The target was the RNA-directed DNA polymerase of the mobile element jockey from the sea slug Plakobranchus ocellatus, possibly a single domain of it. Target sequence: MATARTGVRNLLLYALDVAVLLIRNGTRFSEIDLKTGLHAAAATINLEKTLTVCSLYLPPNSQVSKLSLAELFEQLPKPFLVLGDFNAHSPAWGDSRRDGRGRMLEEFIAENDFILLNS

The binder was a 65-residue minibinder. Starting sequence: MIAIIYEKDGIIYAYTAPADYDPDDFDEEEPPAEEEDDDDDDDDIRFYAYSGNNGNFLILLQRFR

Backbone model:
Amino acid sequence: MATARTGVRNLLLYALDVAVLLIRNGTRFSEIDLKTGLHAAAATINLEKTLTVCSLYLPPNSQVSKLSLAELFEQLPKPFLVLGDFNAHSPAWGDSRRDGRGRMLEEFIAENDFILLNS
Amino acid sequence: MIAIIYEKDGIIYAYTAPADYDPDDFDEEEPPAEEEDDDDDDDDIRFYAYSGNNGNFLILLQRFR
């Protein structure tokens, strides 16, 4: 499932094909072993304080529930930052239309007090 | 979906790259200087996060309450 891509330049890959974290050489981090069926990769960046980062890809037309997202995000030490391709449409992040996944994500974001940093 | 992460002078930079990003470009790339967020909180780790794509990427933050 997961493919690590390593090169002489210290590139790190944590997820197969579609959700990748590239952590530049010299950045201290700890990998998180995610237990999820979602395409995600995560690591905690270790400075004096920590920040968890997560790359996430939700395929179009897949059935993704609030529960599956909650179960993924519960595994991330706080504070955390998710950079993801959610394949979702909503005026909340600049689309002219709203689809079913867009509506679900709007609700999920509000229900869980996420801060949307887009646009 | 590729998220690129690095640290410089105690600040974390996080940004998205297009799906056709060439990993061989990674070490030579300087991140955007533009910021979209939240380095105004003294008690948290400082970071800049940027969506540099043309699209559908979301950047979500959850803080420690």
């Amino acid at each position: 499932m997961a493919t690590a891509r390593t090169g002489v330049r210290n590139l790190l890959l944590y997820a197969l094909d579609v959700a990748v974290l590239l952590i530049r050489n010299g950045t201290r981090f700890s990998e998180i072993d995610l237990k999820t069926g979602l395409h995600a990769a995560a690591a905690t960046i270790n400075l004096e304080k920590t920040l968890t980062v997560c790359s996430l890809y939700l395929p179009p037309n897949s059935q993704v529930s609030k529960l599956s997202l909650a179960e993924l995000f519960e595994q991330l030490p706080k504070p955390f930052l998710v950079l993801g391709d959610f394949n979702a449409h909503s005026p909340a992040w600049g689309d002219s239309r709203r689809d079913g996944r867009g509506r679900m994500l709007e609700e999920f974001i509000a229900e869980n007090d996420f801060i949307l940093l887009n646009s | 979906m590729i998220a690129i992460i690095y640290e410089k002078d105690g600040i974390i930079y996080a940004y998205t790259a297009p799906a056709d990003y060439d990993p061989d470009d990674f070490d030579e790339e300087e991140p955007p200087a533009e910021e979209e967020d939240d380095d105004d909180d003294d008690d948290d780790i400082r970071f800049y996060a940027y969506s540099g794509n043309n699209g559908n990427f979301l950047i979500l933050l959850q803080r420690f309450r």

These effects were read from computer-predicted structures scored at the binding interface; none was measured. The modelled site was largely nonpolar, with Leu22, Leu51, Leu81, Leu83, Ile109, Ile115, Leu116 and Leu117 exposed on the target, and positive charge at Arg24, Lys49 and Lys78. The binder's first strand paired with target residues 18 to 24, and its fifth strand lay along residues 80 to 84 and 115 to 117. Each design below was built on the running best.

One design combined leucine 61 to tyrosine with glutamine 62 to lysine, both on the binder's fifth strand. Leu61 had packed against the target's Leu81, Ile115 and Leu117, and Gln62 against its Lys78, Phe80 and Phe114. The predicted affinity rose, and both substitutions were carried forward. Tyr61 kept its contacts and added the target's Pro79, probably because its side chain is larger. Lys62 kept its neighbors despite sitting near the like-charged Lys78.

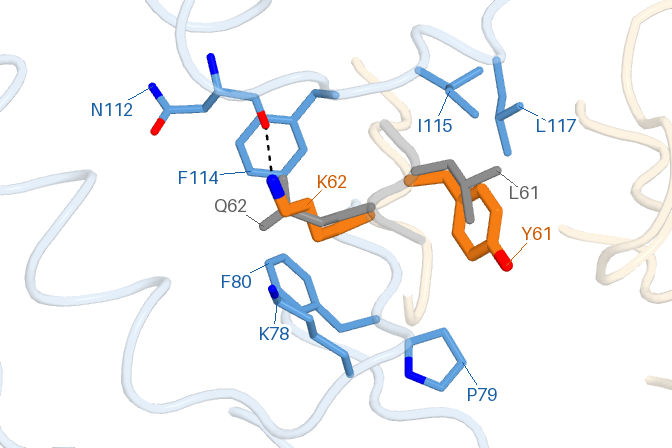
Leucine 61 to tyrosine and glutamine 62 to lysine, with the old side chains in gray, the new ones in orange and target residues including Lys78, Pro79 and Phe114 in blue. In every panel, a dashed line is a polar contact in that particular model; only those that persist from model to model count as bonds in the text.

Another design paired tyrosine 6 to phenylalanine with phenylalanine 57 to glutamine. Tyr6 had packed on the target's Arg24; Phe57, in a loop, had covered Gly84 and Asp85 while its backbone hydrogen-bonded to Asn118. This design was predicted to bind worse and was set aside. Phe6 still packed on Arg24, but Gln57 lost Gly84. Replacing an aromatic side chain with a polar one may have cost nonpolar contact there.

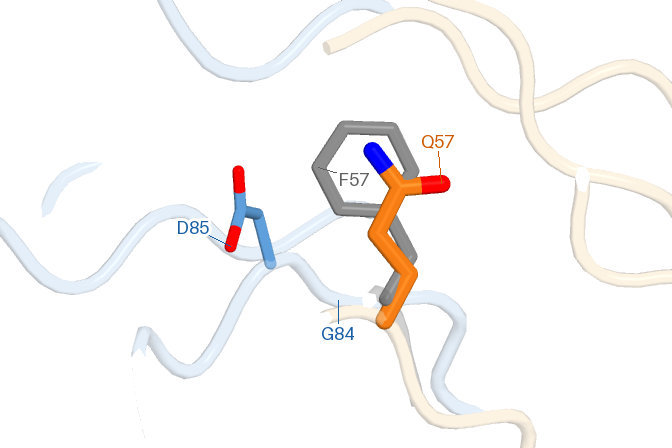
Phenylalanine 57 to glutamine, beside the target's Gly84 and Asp85.

Four substitutions were then combined: isoleucine 2 to threonine, isoleucine 4 to glutamate, serine 51 to valine and isoleucine 59 to valine. Ile2 and Ile4 had both packed on the target's Leu22, Ser51 had only grazed Asn118, and Ile59 had packed on Leu81, Leu83 and Leu117. A large predicted loss followed, and the running best stood. Glu4 formed a salt bridge with Arg24, yet that did not rescue the design. The shorter Val59 no longer reached Leu83, which may have contributed.

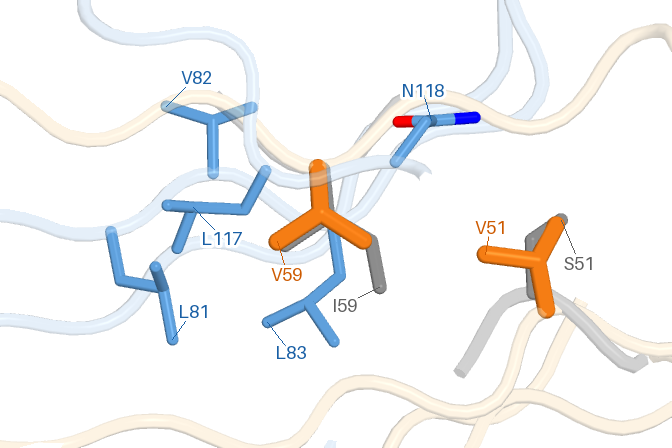
Isoleucine 59 to valine and serine 51 to valine, near the target's Leu81, Leu83, Leu117 and Asn118.

The next design carried tyrosine 6 to phenylalanine, threonine 16 to alanine, aspartate 38 to tyrosine and phenylalanine 64 to arginine. Tyr6 had packed on the target's Arg24, Thr16 on Leu83 and Phe64 on Lys78 and Pro79, while Asp38 had no steady contact. It was expected to be a stronger binder, and all four substitutions joined the running best. Phe6 and Ala16 kept their contacts, and Arg64 only skimmed its old neighbors. Tyr38 now packed on Leu117, a plausible source of the gain, though no variant isolated it.

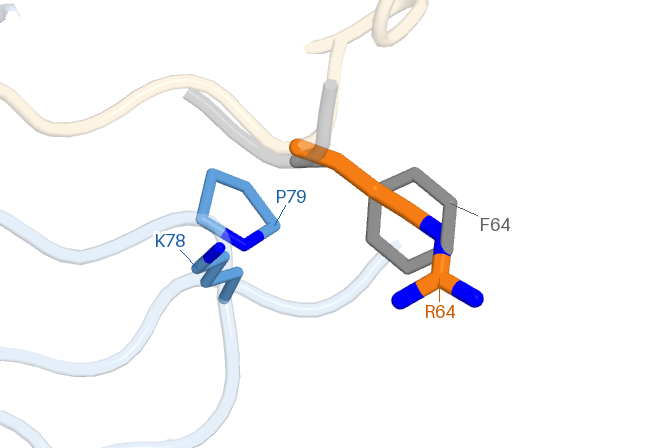
Phenylalanine 64 to arginine, near the target's Lys78 and Pro79.

Proline 23 to valine, tyrosine 48 to arginine, phenylalanine 57 to asparagine and tyrosine 61 to leucine were tried together. Pro23 had packed on the target's Leu22, Tyr48 had touched nothing steadily, Phe57 had packed on Asp85, and Tyr61 had reached Pro79, Leu81, Ile115 and Leu117. Predicted affinity fell, so none was kept. Val23 held Leu22 and Arg48 remained without contact. Asn57 lost Asp85 and Leu61 lost Pro79, consistent with smaller side chains covering less of the target.

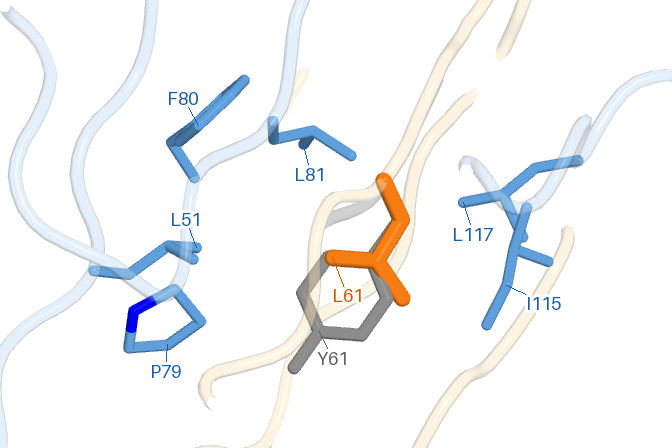
Tyrosine 61 to leucine, near the target's Pro79, Leu81, Ile115 and Leu117.

Phenylalanine 47 to methionine was combined with leucine 60 to tyrosine. Phe47 had packed on the target's Leu51, Leu81 and Leu117, and Leu60 on Ile109, Phe114 and Leu116. The pair was predicted to destabilize the complex, and the running best was unchanged. Tyr60 kept its contacts and added Phe86, whereas Met47 retained only Leu81. The reduced nonpolar contact at position 47 is one likely reason.

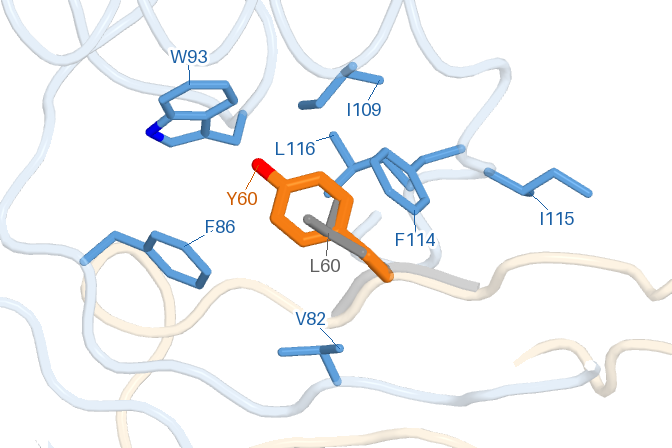
Leucine 60 to tyrosine, near the target's Phe86, Ile109, Phe114 and Leu116.

In the following design, leucine 58 to valine accompanied leucine 60 to threonine. Leu58 had packed on the target's Phe86 and Trp93 and shared backbone hydrogen bonds with Gly84; Leu60 had packed on Ile109, Phe114 and Leu116 and bonded similarly with Val82. The predicted loss was large, and neither substitution was retained. Val58 now met Leu81 and Leu117, and Thr60 met Ile115 and Leu117, so the strand's pairing had changed. Two smaller side chains, one of them polar, probably filled the original nonpolar sites poorly.

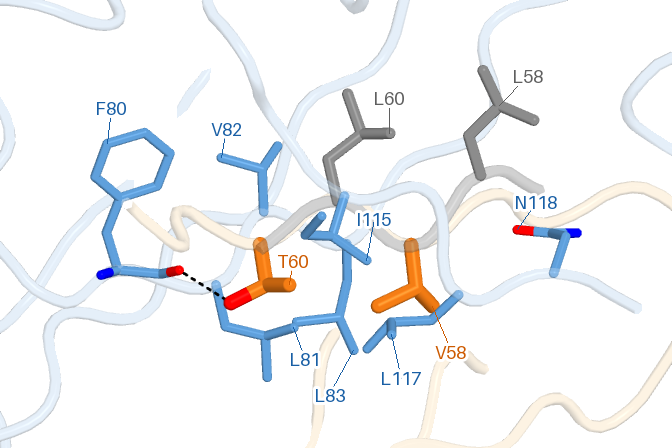
Leucine 58 to valine and leucine 60 to threonine, with the target's Phe80, Leu81, Ile115 and Leu117 among the residues drawn.

Alanine 3 to lysine, isoleucine 5 to leucine, phenylalanine 6 to tryptophan and alanine 16 to glycine formed another combination. Ala3 and Ala16 had packed on the target's Leu83, Ile5 on Leu21, Ile23, Ile45 and Val53, and Phe6 on Arg24. This was expected to be a much weaker binder, and the running best held. Lys3 gained hydrogen bonds to Ser55 and to the backbone of Leu56, and Trp6 kept Arg24. Leu5 lost Ile45 and Gly16 lost Leu83. Placing lysine's charge against nonpolar Leu21 and Leu83 may have outweighed its new bonds.

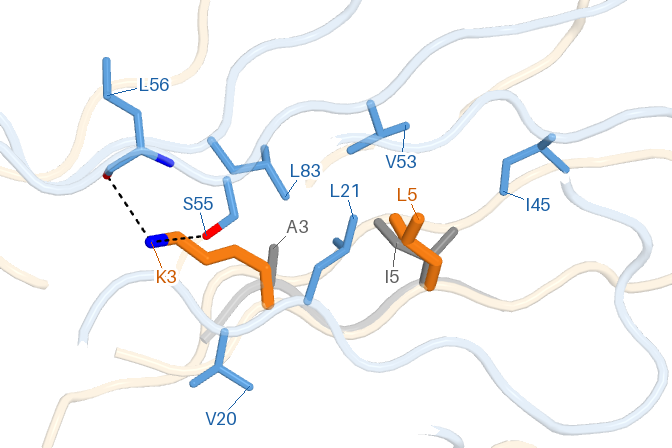
Isoleucine 5 to leucine and alanine 3 to lysine, near the target's Leu21, Ile45, Val53, Ser55 and Leu83.

Isoleucine 45 to valine and alanine 49 to valine altered the fourth strand. Ile45 had packed on the target's Lys49 and Leu51, and Ala49 on Leu81. Predicted affinity was essentially unchanged, and the running best was left as it was. Both valines kept those contacts, as might be expected from nonpolar residues of similar character.

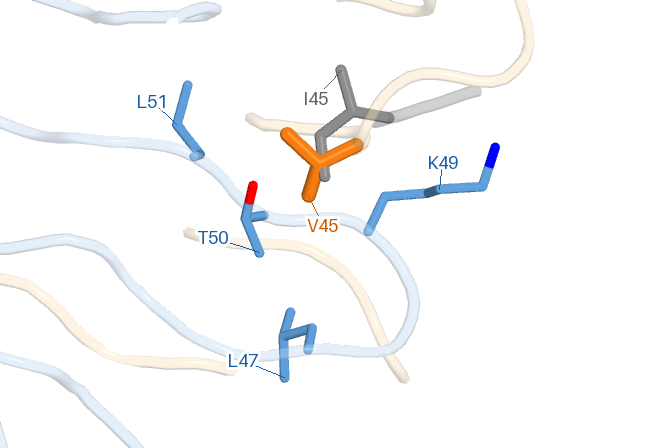
Isoleucine 45 to valine, near the target's Lys49 and Leu51.

Tyrosine 38 to phenylalanine was joined by leucine 58 to asparagine. Tyr38 had packed on the target's Leu117; Leu58 had packed on Phe86 and Trp93 and paired through its backbone with Gly84. The prediction barely moved, and neither substitution was adopted. Phe38 preserved the aromatic contact with Leu117. Asn58 also kept every contact of the leucine, which may explain why its polarity carried no visible penalty.

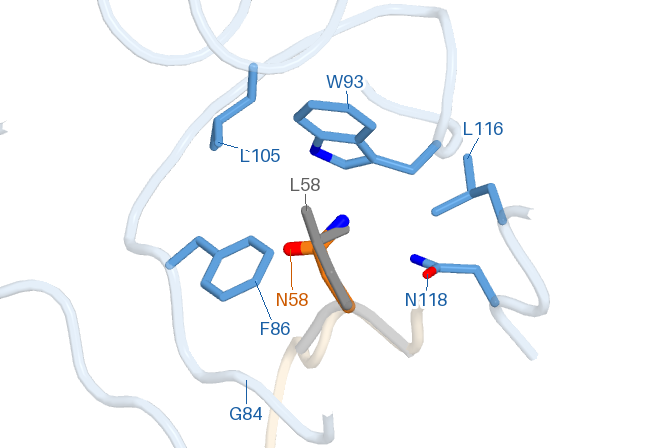
Leucine 58 to asparagine, near the target's Gly84, Phe86 and Trp93.

Glutamate 7 to threonine and phenylalanine 57 to isoleucine came together. Glu7 had packed on the target's Leu47, with its backbone hydrogen-bonded to Thr27; Phe57 had packed on Asp85, with its backbone bonded to Asn118. The design was predicted to bind about as well as the running best, which was kept. Thr7 added a hydrogen bond to Thr27. Ile57 lost Asp85 but kept its backbone bond, and its nonpolar character may have made it an adequate stand-in.

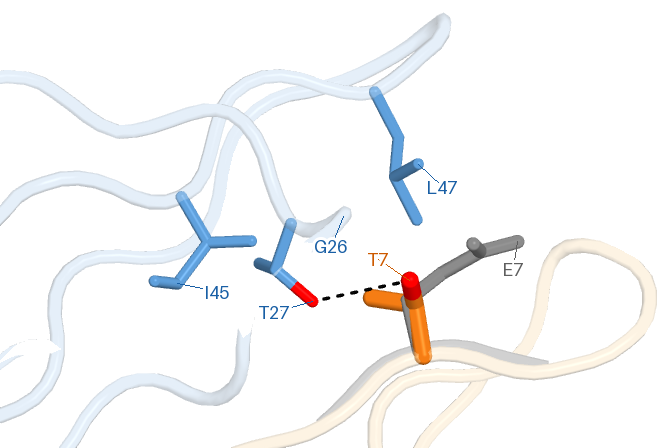
Glutamate 7 to threonine, near the target's Thr27 and Leu47.

Phenylalanine 6 to tyrosine, tyrosine 15 to aspartate, tyrosine 50 to valine and leucine 60 to tyrosine were introduced at once. Phe6 had packed on the target's Arg24, Tyr15 and Tyr50 had only brushed Leu83, and Leu60 had packed on Ile109, Phe114 and Leu116. A large predicted loss resulted, and nothing was carried over. The binder could no longer be placed reliably on the target, so there were no dependable contacts from which to infer a cause.

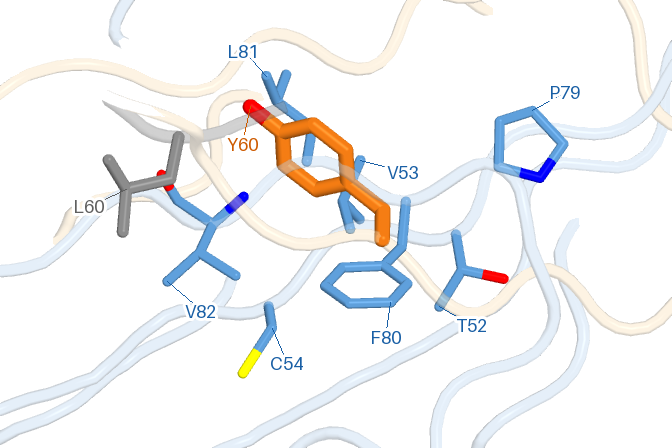
Leucine 60 to tyrosine, with the variant laid onto the earlier design's pose and the target's Val53, Phe80, Leu81 and Val82 among the residues drawn.

Phenylalanine 6 to histidine was paired with asparagine 56 to tyrosine. Phe6 had packed on the target's Arg24, while Asn56 had lightly touched a group including Asp85, His89 and Asp95. Predicted affinity stayed level, and the running best remained in place. His6, also aromatic, still packed on Arg24, which may be why it was tolerated. Tyr56 made no steady contact, and a salt bridge between the binder's Glu28 and Arg24 disappeared.

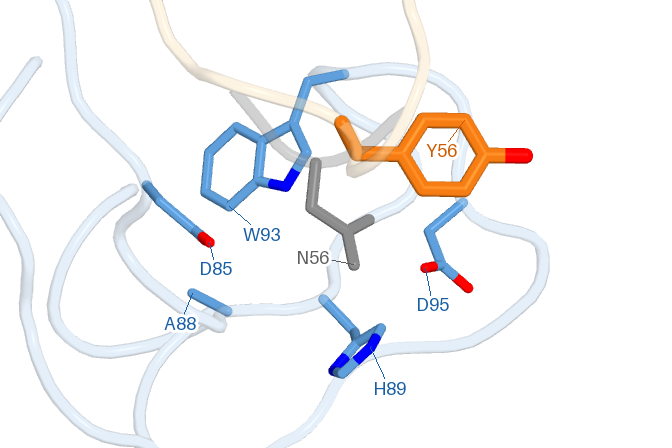
Asparagine 56 to tyrosine, near the target's Asp85, His89, Trp93 and Asp95.

Tyrosine 38 to aspartate, asparagine 56 to aspartate, phenylalanine 57 to glutamate and leucine 60 to alanine were combined. Tyr38 had packed on the target's Leu117, Asn56 had made light contacts, Phe57 had packed on Asp85, and Leu60 on Ile109, Phe114 and Leu116. The complex was predicted to be strongly destabilized, and all four were dropped. The binder moved to a shifted pose in which Asp38, Glu57 and Ala60 had no steady contact and Asp56 merely grazed Pro79. Removing so much nonpolar surface probably weakened its hold on the original site.

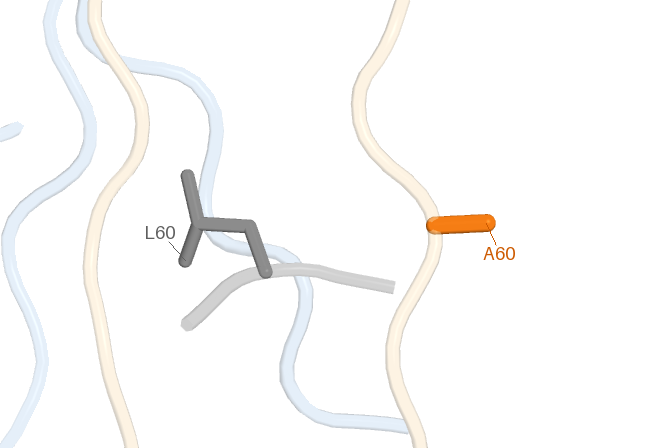
Leucine 60 to alanine, with the old binder laid onto the new pose and no target residue close enough to be drawn.

Another design held alanine 3 to serine, tyrosine 15 to alanine, glutamate 36 to alanine and lysine 62 to glutamate. Ala3 had packed on the target's Leu83, Tyr15 had grazed it, Glu36 had lacked steady contact, and Lys62 had packed on Lys78, Phe80 and Phe114. It was predicted to bind worse, and the running best stood. Ala36 gained Leu117, and Glu62 formed a salt bridge with Lys78 but lost the hydrogen bond to Asn112's backbone. Ser3 exchanged Leu83 for a hydrogen bond to Ser55, perhaps a poor trade in a nonpolar setting.

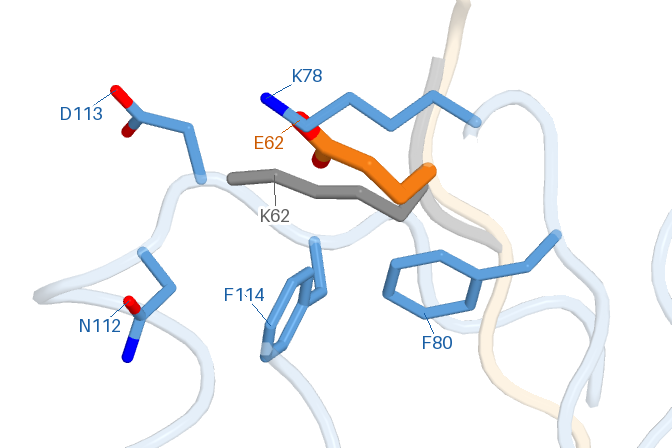
Lysine 62 to glutamate, near the target's Lys78, Phe80, Asn112 and Phe114.

Alanine 3 to valine, isoleucine 4 to serine, leucine 58 to phenylalanine and lysine 62 to proline were tested together. Ala3 had packed on the target's Leu83, Ile4 on Leu22 and Arg24, Leu58 on Phe86 and Trp93, and Lys62 on Lys78, Phe80 and Phe114. Predicted affinity fell sharply, and none was kept. Val3 and Phe58 both gained contacts, but Ser4 barely met Leu22. Pro62 lost the backbone pairing with Phe80, a likely liability because proline fits poorly in a paired strand.

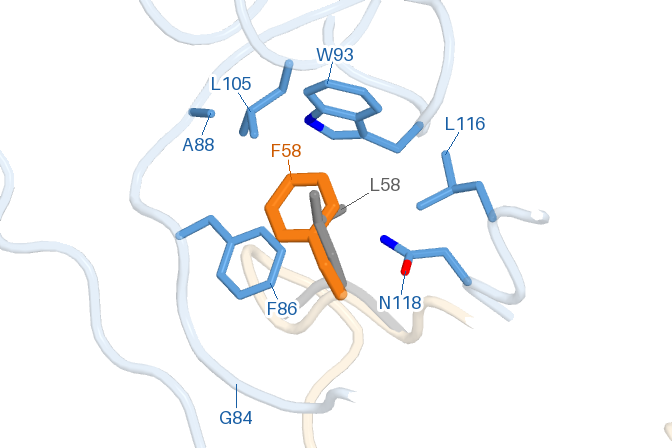
Leucine 58 to phenylalanine, near the target's Phe86, Ala88, Trp93 and Leu116.

Aspartate 43 to isoleucine was combined with lysine 62 to leucine. Asp43 had packed on the target's Pro79; Lys62 had packed on Lys78, Phe80 and Phe114, close to the like charge of Lys78. The pair was predicted to stabilize the complex, and both substitutions entered the running best. Ile43 packed on Leu51 instead. Leu62 kept its packing and backbone pairing, though it lost the hydrogen bond to Asn112's backbone. Greater nonpolar character may have helped, but the two contributions cannot be separated.

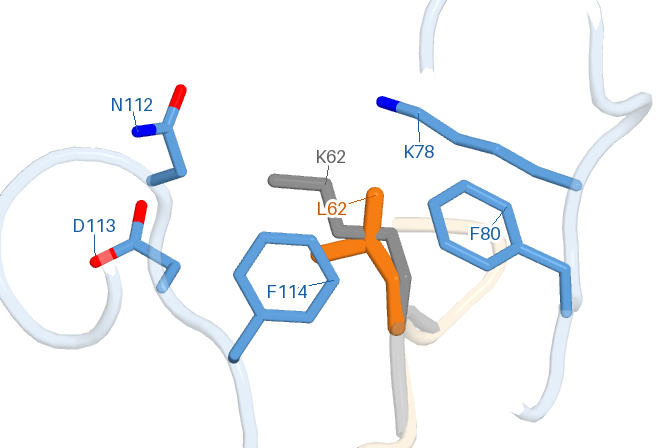
Lysine 62 to leucine, near the target's Lys78, Phe80, Asn112 and Phe114.

Isoleucine 5 to tyrosine, phenylalanine 26 to tyrosine, isoleucine 59 to valine and arginine 63 to leucine made up another design. Ile5 had packed on the target's Ile45, Val53 and Leu83, Phe26 had skimmed Arg24, Ile59 had packed on Leu81, Leu83 and Leu117, and Arg63 on Ile115. A much weaker binder was expected, and the running best was untouched. No reliable placement on the target emerged, so the contacts offer no explanation.

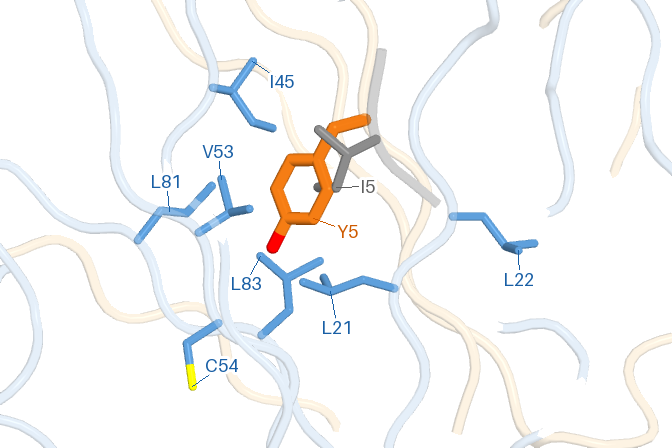
Isoleucine 5 to tyrosine, with the target's Ile45, Val53 and Leu83 among the residues drawn.

Alanine 49 to valine was tried with leucine 62 to lysine. Ala49 had packed on the target's Asn118, and Leu62 on Lys78, Phe80 and Phe114. Predicted affinity was nearly the same, and the running best was retained. Val49 kept Asn118. Lys62 regained the hydrogen bond to Asn112's backbone but again sat near Lys78's like charge, two effects that may have offset each other.

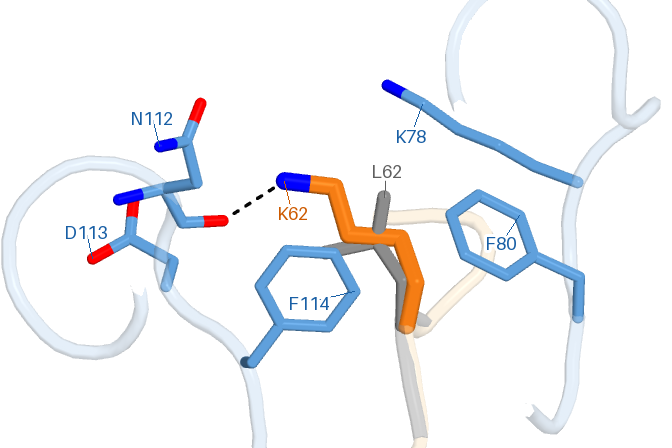
Leucine 62 to lysine, near the target's Lys78, Phe80, Asn112 and Phe114.

The best design overall was therefore the one that introduced Ile43 and Leu62 on top of Phe6, Ala16, Tyr38, Tyr61 and Arg64. Its predicted gain over the starting design was large. Final sequence: MIAIIFEKDGIIYAYAAPADYDPDDFDEEEPPAEEEDYDDDDIDIRFYAYSGNNGNFLILYLRRR

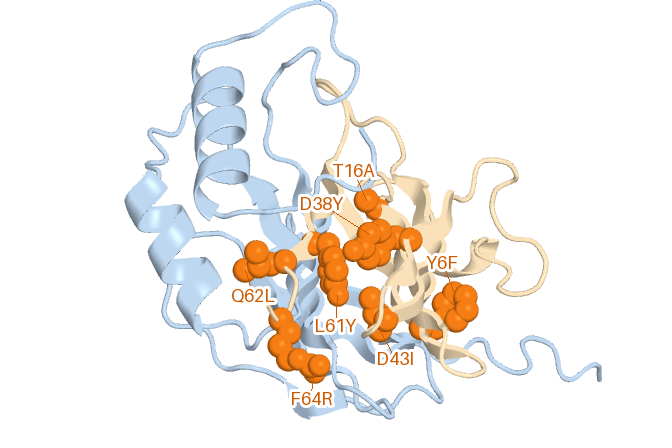
The whole final complex, with the target in pale blue, the binder in pale orange and the side chains that differ from the start as orange spheres.

The predictions favor a binder that lays two strands along this target and covers its leucine-rich surface with nonpolar side chains. On the first strand, Ile5 sits among Ile45, Val53 and Leu83, and both replacements tried there came in much weaker combinations. Small Ala3 also suits its place: lysine, serine and valine all appeared in losing designs. Position 6 accepts phenylalanine or histidine against Arg24.

On the fifth strand, Leu60 is the residue to preserve. Tyrosine, threonine and alanine there all accompanied losses, though never alone. Ile59 is best left in place, since valine appeared only in two poor combinations. Position 58 is less strict, as asparagine was tolerated. Tyrosine is favored at 61, where it reaches Pro79. At 62, leucine and lysine look nearly interchangeable, while glutamate and proline came with losses.

Elsewhere, an aromatic residue at 38 suits Leu117, and isoleucine at 43 can meet Leu51. Position 57 appears to prefer phenylalanine or isoleucine to glutamine, asparagine or glutamate. The predictions advise against putting polar or charged groups on the nonpolar surface, shrinking Leu60, or placing proline in a pairing strand. Because most substitutions were tested in groups, these remain preferences of the model rather than proven rules.